The binder covers a largely helical surface of the target, a gluconate 2-dehydrogenase subunit 3 family protein from Actinomycetes (the sequence may be a single domain of it). Leucines, valines and aromatic rings make up much of this surface, with acidic side chains and loops alongside. The binder is a nanobody, numbered sequentially along its chain, as is the target.

Target sequence: MCEEVEVTMDDVTRQGVARVMDVLLPGTEVLPRATAVDAQGELLDRVLRADPKLEPIVRRCGEQAAQTSEISLADVEQWMGEDTERLVFALHAAYYMSKDVRQALNYPGQGRVPVAEATPDQLVSPELIAPVIERGPIYVPTPE

Starting nanobody: EVQLVESGGGLVQAGGSLRLSCVASGISLYIVPMAWYRQPPGNERDWVATILGGKKDYADSVKGRFTVSRDNAKNTLYLQMNSLEPEDTATYYCWDVTRQIWGQGTLVTVSS

Co-folded model of the target and the binder:
Amino acid sequence: MCEEVEVTMDDVTRQGVARVMDVLLPGTEVLPRATAVDAQGELLDRVLRADPKLEPIVRRCGEQAAQTSEISLADVEQWMGEDTERLVFALHAAYYMSKDVRQALNYPGQGRVPVAEATPDQLVSPELIAPVIERGPIYVPTPE
Amino acid sequence: EVQLVESGGGLVQAGGSLRLSCVASGISLYIVPMAWYRQPPGNERDWVATILGGKKDYADSVKGRFTVSRDNAKNTLYLQMNSLEPEDTATYYCWDVTRQIWGQGTLVTVSS
Repeated sequence: MCEEVEVTMDDVTRQGVARVMDVLLPGTEVLPRATAVDAQGELLDRVLRADPKLEPIVRRCGEQAAQTSEISLADVEQWMGEDTERLVFALHAAYYMSKDVRQALNYPGQGRVPVAEATPDQLVSPELIAPVIERGPIYVPTPE
Repeated sequence: EVQLVESGGGLVQAGGSLRLSCVASGISLYIVPMAWYRQPPGNERDWVATILGGKKDYADSVKGRFTVSRDNAKNTLYLQMNSLEPEDTATYYCWDVTRQIWGQGTLVTVSS
């Protein structure tokens, strides 16, 4: 059962997180921007359910973003201080869970798709985020 | 525009140590996933290490010998390589995972 009740971000705060995610992950010619794949939505909620200690960190970031008209990476680092690395990890884990993002990372070859129930630590493993230039199979450890 | 420049490669005797640097411009390395890869002569490019936030992962072949780190003040990614073996001979590349950008590479040669 998903524990969506434990995710307490309101819509304004979630919109703030979305804005931060687009600053971190603005997209390239190869990779989509974070909000284009709705990374701030159910994907983020999955990360927060898998590691609930991340929820207050992400929520605080979203609250700061909601009070900020123009967001820079320096702003995020200043808001989050010691929590910056954990925030960055959570937001990237959500992004890399996207099927569209994983497909873009495997272009032009074919790679193994990670198990849908993988933990955030497993989602940012070297096998998932490694480029496919070598054309070898990509192995993702089976989650517990 | 993101640019990545590796340096610190060279010739070193087996058992020795070397520290590679990757200087970034156009983005803060502190907040993006970065990786080191290497390409041995005549072979395909292999993953070496990844850093994202506080999480670091290593290929089995380098665990315990190599350490990835970064210096936020210098916007520089490091790969500390200890107990080098001839099999570590390769051109080493840093890689911006999100933007899919490679540096130019720096050659490491480990003599026996």

All structures and outcomes here come from computed predictions, and no affinity is measured.

At the start, CDR1 residues Y30, I31 and P33 lie against the target's helices. In CDR2, L52 touches target F89, H92 and V124, while CDR3 reaches the loop running from target L25 to L31. Framework R70 forms a salt bridge with target E85. Each trial modifies the parent, meaning the best design so far.

## Trial 1: positions 53 and 55

The G53->R + K55->N variant is predicted to bind less well than the parent. In the parent, G53 grazes target E85, and K55 rests against target D121 and hydrogen-bonds to its backbone. The variant has no reliable pose. Arginine may crowd the interface, or asparagine may be too short to reach D121, but the pair cannot be separated. The parent stays.

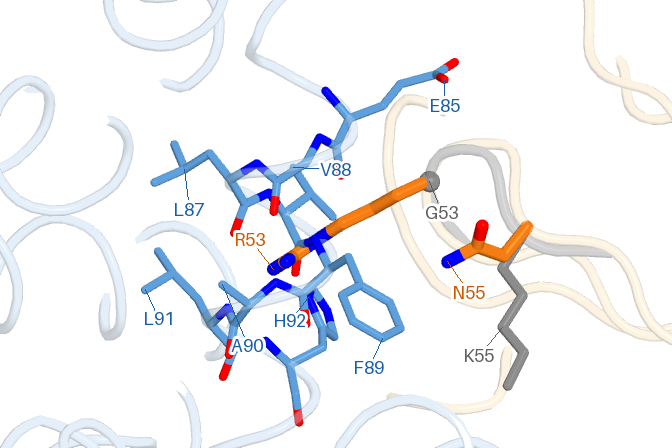
G53->R + K55->N laid onto the parent's pose near target E85, V88, F89 and H92, with old side chains gray, new ones orange and target residues blue. The close-ups each come from a single predicted structure, whose polar contacts are dashed; the text counts only contacts that most of the models share.

## Trial 2: position 55

The predicted affinity with K55->L trails the parent's. Leucine cannot donate the side-chain hydrogen bond that lysine makes to target D121, and no dependable pose emerges. As both replacements tried here are shorter and uncharged, lysine's reach or charge probably matters in this pose. K55 is kept.

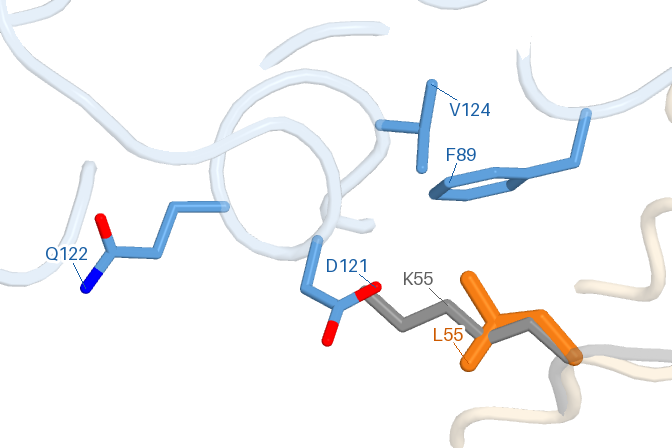
K55->L laid onto the parent's pose, with target F89, D121, Q122 and V124.

## Trial 3: position 31

For predicted binding, I31->V is inconsequential. Isoleucine packs against target L24, L73 and V88. The smaller valine keeps L24 and L73, loses V88, and gains a backbone hydrogen bond to target H92 as the pose shifts. Framework Y37 and W102 also leave target P131. Gains and losses may cancel, and the parent is unchanged.

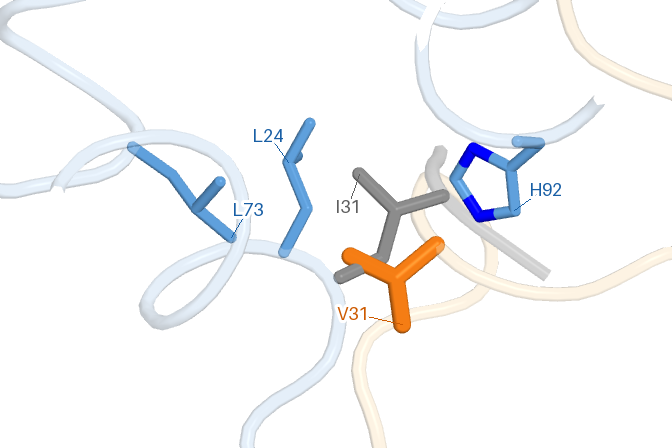
I31->V beside target L24, L73 and H92, with the parent laid onto the new pose.

## Trial 4: position 31

Swapped into the parent, I31->F greatly boosts predicted binding. Phenylalanine retains target L24, L73 and V88 and extends to E77 and T84. The pose shifts, the backbone bonds to target H92, and binder W102 loses target P131. Valine makes the same backbone bond without benefit, so the gain more likely comes from the ring filling a hydrophobic pocket. This variant becomes the parent.

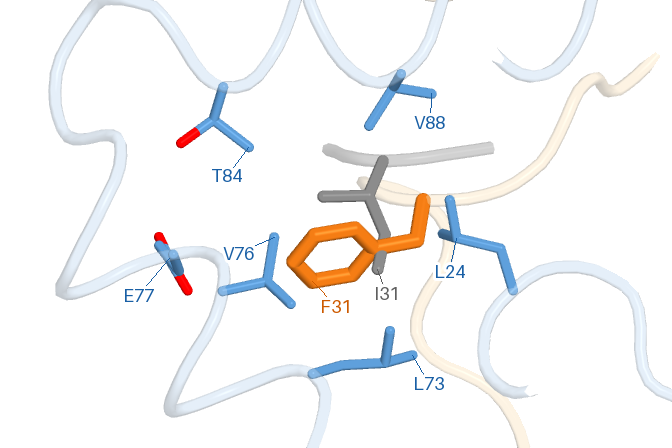
I31->F among target L24, L73, V76, E77, T84 and V88.

## Trial 5: position 31

The F31->Y variant is predicted to bind far less well. It differs from the parent by just a hydroxyl, yet cannot be placed with confidence. The pocket around target L24, L73 and V88 may offer neither room nor a hydrogen-bond partner for a polar group at the ring's tip. F31 stays.

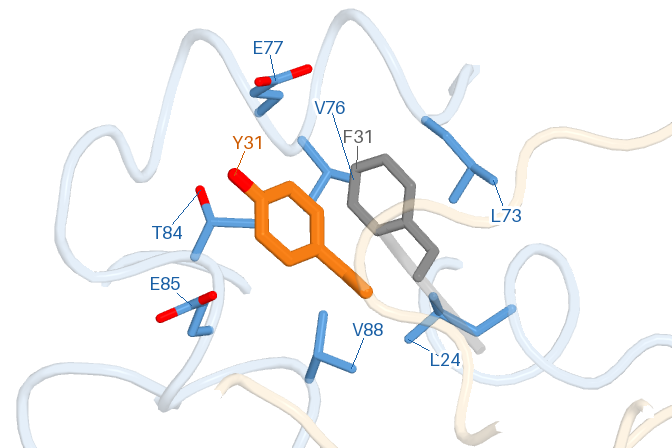
F31->Y laid onto the parent's pose, with target L24, L73, E77, T84 and V88.

## Trial 6: positions 30 and 31

The computed affinity of Y30->S + F31->W falls below the parent's. Tryptophan keeps the pocket contacts and adds target V76, but the pose shifts and the backbone bond to H92 disappears. Y30 lies against target E77, T84 and E85, whereas serine only brushes V88. The pocket can apparently hold a larger ring, though either substitution could cause the decline. Neither is kept.

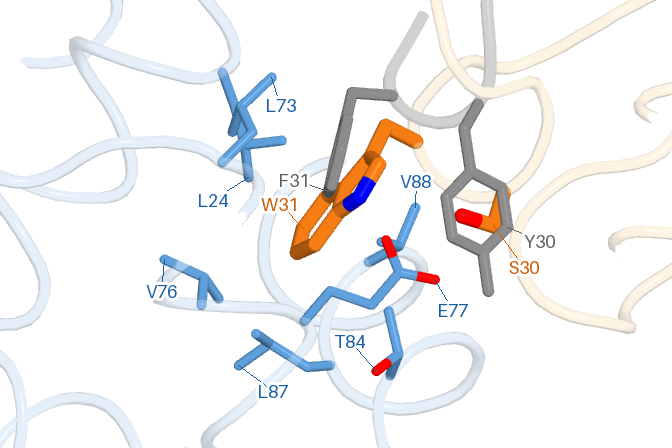
Y30->S + F31->W with target L24, L73, V76, E77, T84 and V88.

## Trial 7: position 52

For modelled binding, L52->N is very harmful. The parent's leucine sits against target F89, H92 and I129, and the asparagine variant has no trustworthy pose. An amide is similar in size but costly to remove from water, which plausibly makes it a poor partner for this mostly nonpolar patch. L52 remains.

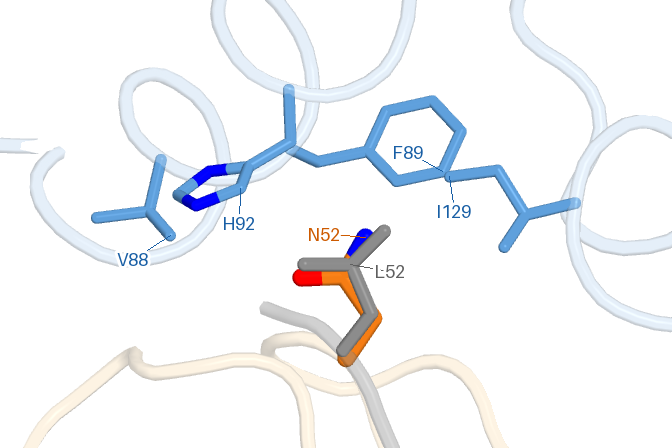
L52->N laid onto the parent's pose, with target V88, F89, H92 and I129.

## Trial 8: position 58

Introducing Y58->V leaves predicted binding about the same. Neither side chain at this CDR2 position makes steady contact with the target, so there is little to gain or lose. The parent keeps Y58.

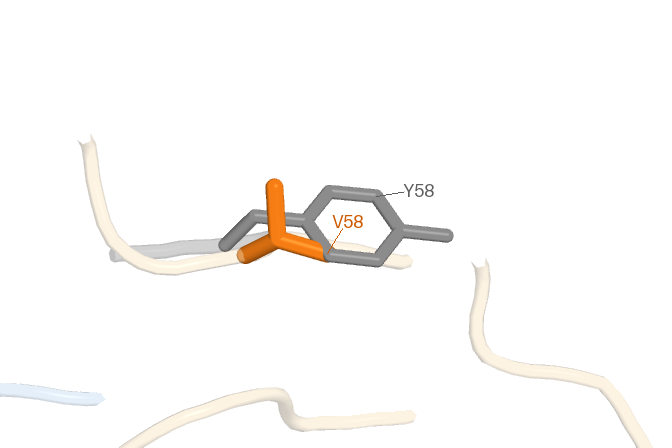
Y58->V, with the parent laid onto the new pose and no target residue close enough to draw.

## Trial 9: positions 53 and 58

The G53->D + Y58->A variant comes out far worse in prediction, with no settled pose. In the parent, G53 skims target E85 and V88, while Y58 stands clear. That makes aspartate the likelier cause, although this trial does not isolate it. Both substitutions are dropped.

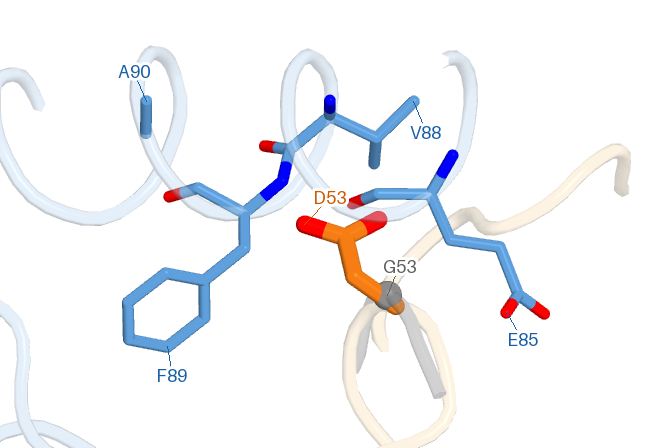
G53->D laid onto the parent's pose, with target E85, V88, F89 and A90.

## Trial 10: positions 52 and 99

The expected affinity of L52->T + R99->W is far below the parent's, and its pose is uncertain. Threonine is shorter and more polar than the leucine that contacts target F89, H92 and I129. Tryptophan adds a bulky ring in CDR3, where R99 only grazes target T28. The asparagine result casts suspicion on position 52, but either change may contribute. The parent stands.

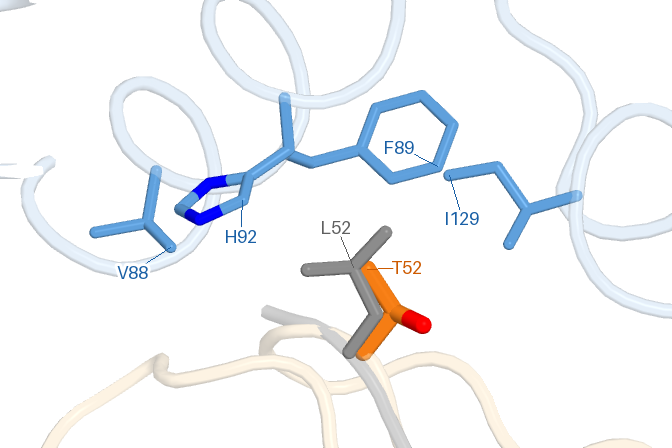
L52->T laid onto the parent's pose, with target V88, F89, H92 and I129.

## Trial 11: positions 52 and 53

For predicted binding, L52->M + G53->N is strongly harmful, and no reliable pose is found. Methionine stays nonpolar but changes the shape presented to target F89 and H92. Asparagine adds a polar side chain where glycine already approaches target E85 and V88. Their effects cannot be told apart here, and neither is adopted.

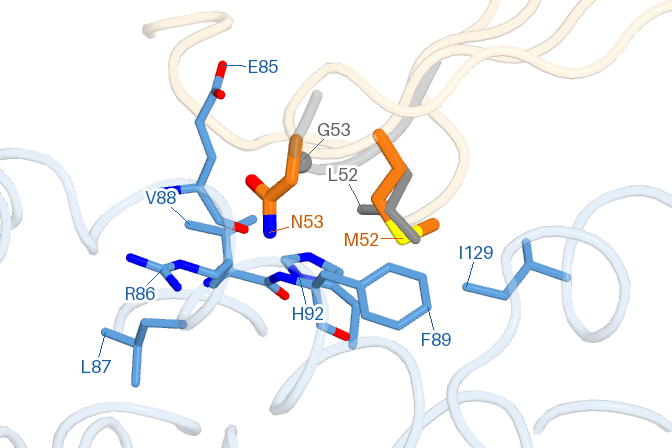
L52->M + G53->N laid onto the parent's pose, with target E85, V88, F89, H92 and I129.

## Trial 12: position 53

Placed alone in the parent, G53->D severely impairs predicted binding and leaves the pose undetermined. Aspartate is therefore enough to account for trial 9. Repulsion from target E85 is plausible, but variants carrying arginine or asparagine here also lose, so limited room is a possible common cause. G53 stays.

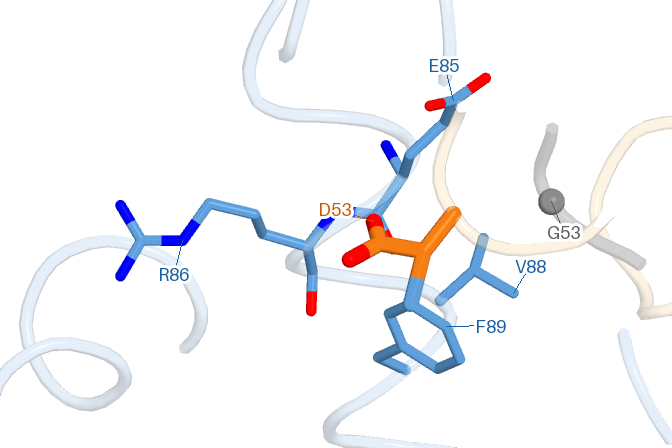
G53->D with target E85, R86, V88 and F89.

## Trial 13: position 99

The R99->M variant is predicted to match the parent. Both side chains make only glancing contact with target T28, suggesting that the positive charge contributes little at this edge. R99 is retained.

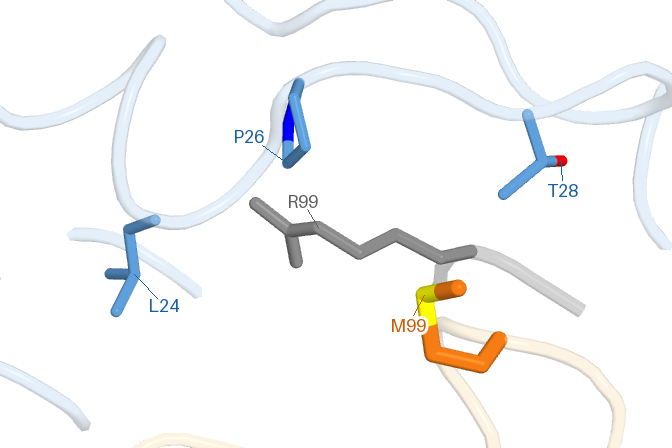
R99->M near target L24, P26 and T28.

## Trial 14: position 33

The predicted affinity with P33->M far exceeds the parent's. Proline contacts target H92 and Y96, while methionine keeps Y96 and reaches L123 and V124. As the pose shifts, binder W47 gains target A118 and Q122, and binder W95 gains L123, although binder T98 loses its hydrogen bond to Y96. The long, flexible side chain seems to bridge nonpolar surfaces that proline cannot span. This is the new parent.

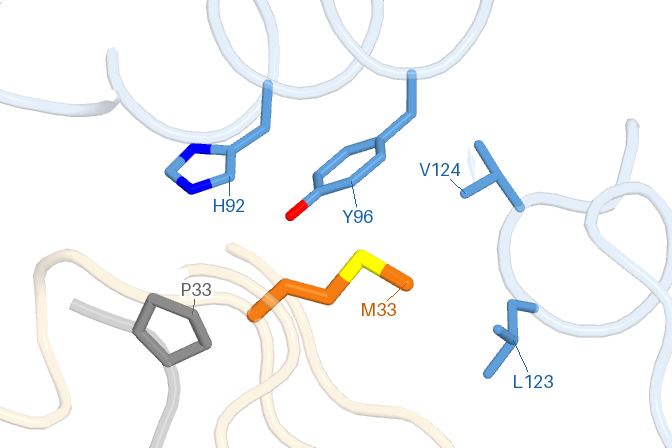
P33->M with target H92, Y96, L123 and V124.

## Trial 15: position 52

For computed binding, L52->R is very damaging. Leucine now packs against target F89 and H92, and the arginine variant yields no credible pose. A long, charged side chain probably fits poorly against these rings. The parent keeps L52.

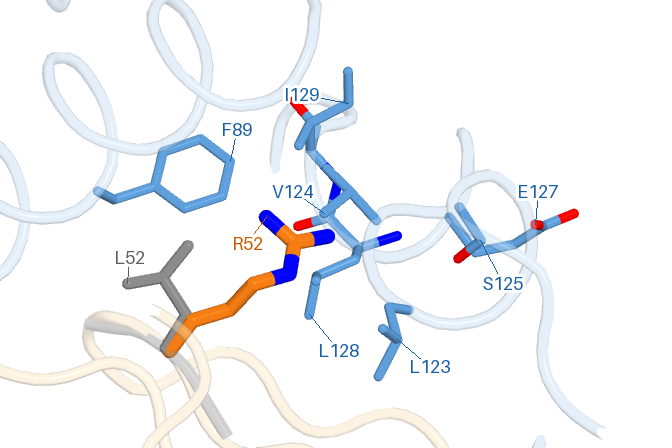
L52->R laid onto the parent's pose, with target F89, V124, L128 and I129.

## Trial 16: position 52

Swapped into the parent, L52->M weakens predicted binding. Methionine preserves the contacts with target F89 and H92 and adds V124, while binder W47 loses target A118. These contacts do not clearly explain the decline, though leucine's compact, branched shape may simply fit better. L52 stays.

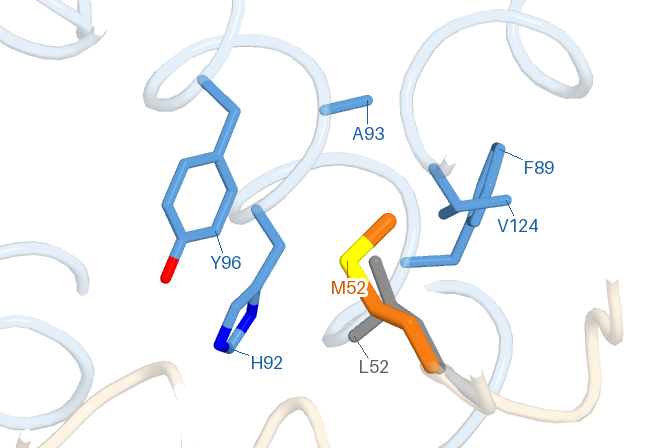
L52->M with target F89, H92, Y96 and V124, the parent laid onto the new pose.

## Trial 17: positions 53 and 98

The G53->A + T98->D variant is predicted to bind better. Alanine packs against target E85 and F89, which glycine only skims. In CDR3, T98 hydrogen-bonds to target H92, and aspartate keeps that partner while also bonding to Y96 and touching L25. Elsewhere, binder E44 no longer sits near the like-charged target E117, binder W47 loses target A118, and binder R99 loses target P26. A snug methyl group and a carboxylate that accepts hydrogen bonds could each help, but neither is isolated. Both are carried forward.

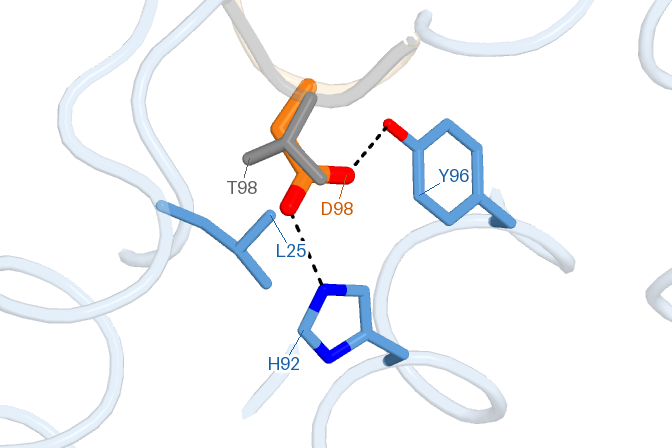
T98->D with target L25, H92 and Y96, the parent laid onto the new pose.

## What the predictions favor

The best design combines I31->F, P33->M, G53->A and T98->D. Its interface is modelled with confidence, and it is predicted to bind far better than the starting nanobody.

Final sequence: EVQLVESGGGLVQAGGSLRLSCVASGISLYFVMMAWYRQPPGNERDWVATILAGKKDYADSVKGRFTVSRDNAKNTLYLQMNSLEPEDTATYYCWDVDRQIWGQGTLVTVSS

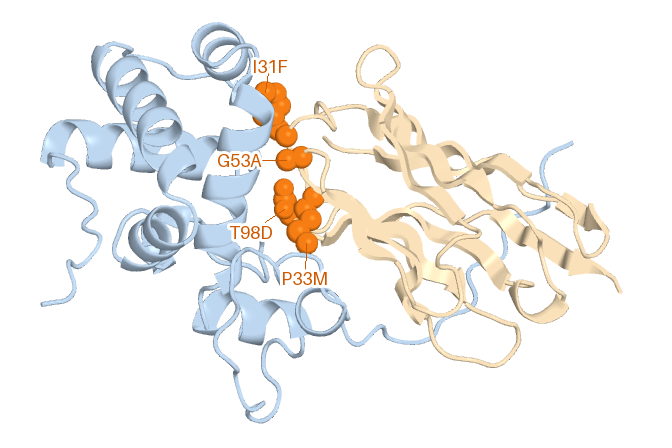
The final complex, with the target pale blue, the binder pale orange and side chains that differ from the start as orange spheres.

The predictions favor nonpolar side chains of the proper shape at the center of this interface. Binder position 31 does best with phenylalanine in the pocket formed by target L24, L73, E77, T84 and V88. Position 33 benefits from methionine, which finally lies against target Y96, V124 and I129. Position 52 prefers leucine against target F89 and H92, even over methionine.

Around this core, the favored design pairs a small alanine at 53 with an aspartate at 98 that bonds to target H92 and Y96, a combination tested only together. It retains Y30 against target E77, T84 and E85, the R70 salt bridge to E85, and K55, which ends up against target F89. Positions 58 and 99 appear more tolerant.

The predictions argue against a hydroxyl on the ring at 31, polar or charged residues at 52, and leucine at 55. They also disfavor aspartate at 53, and probably other side chains there much larger than alanine.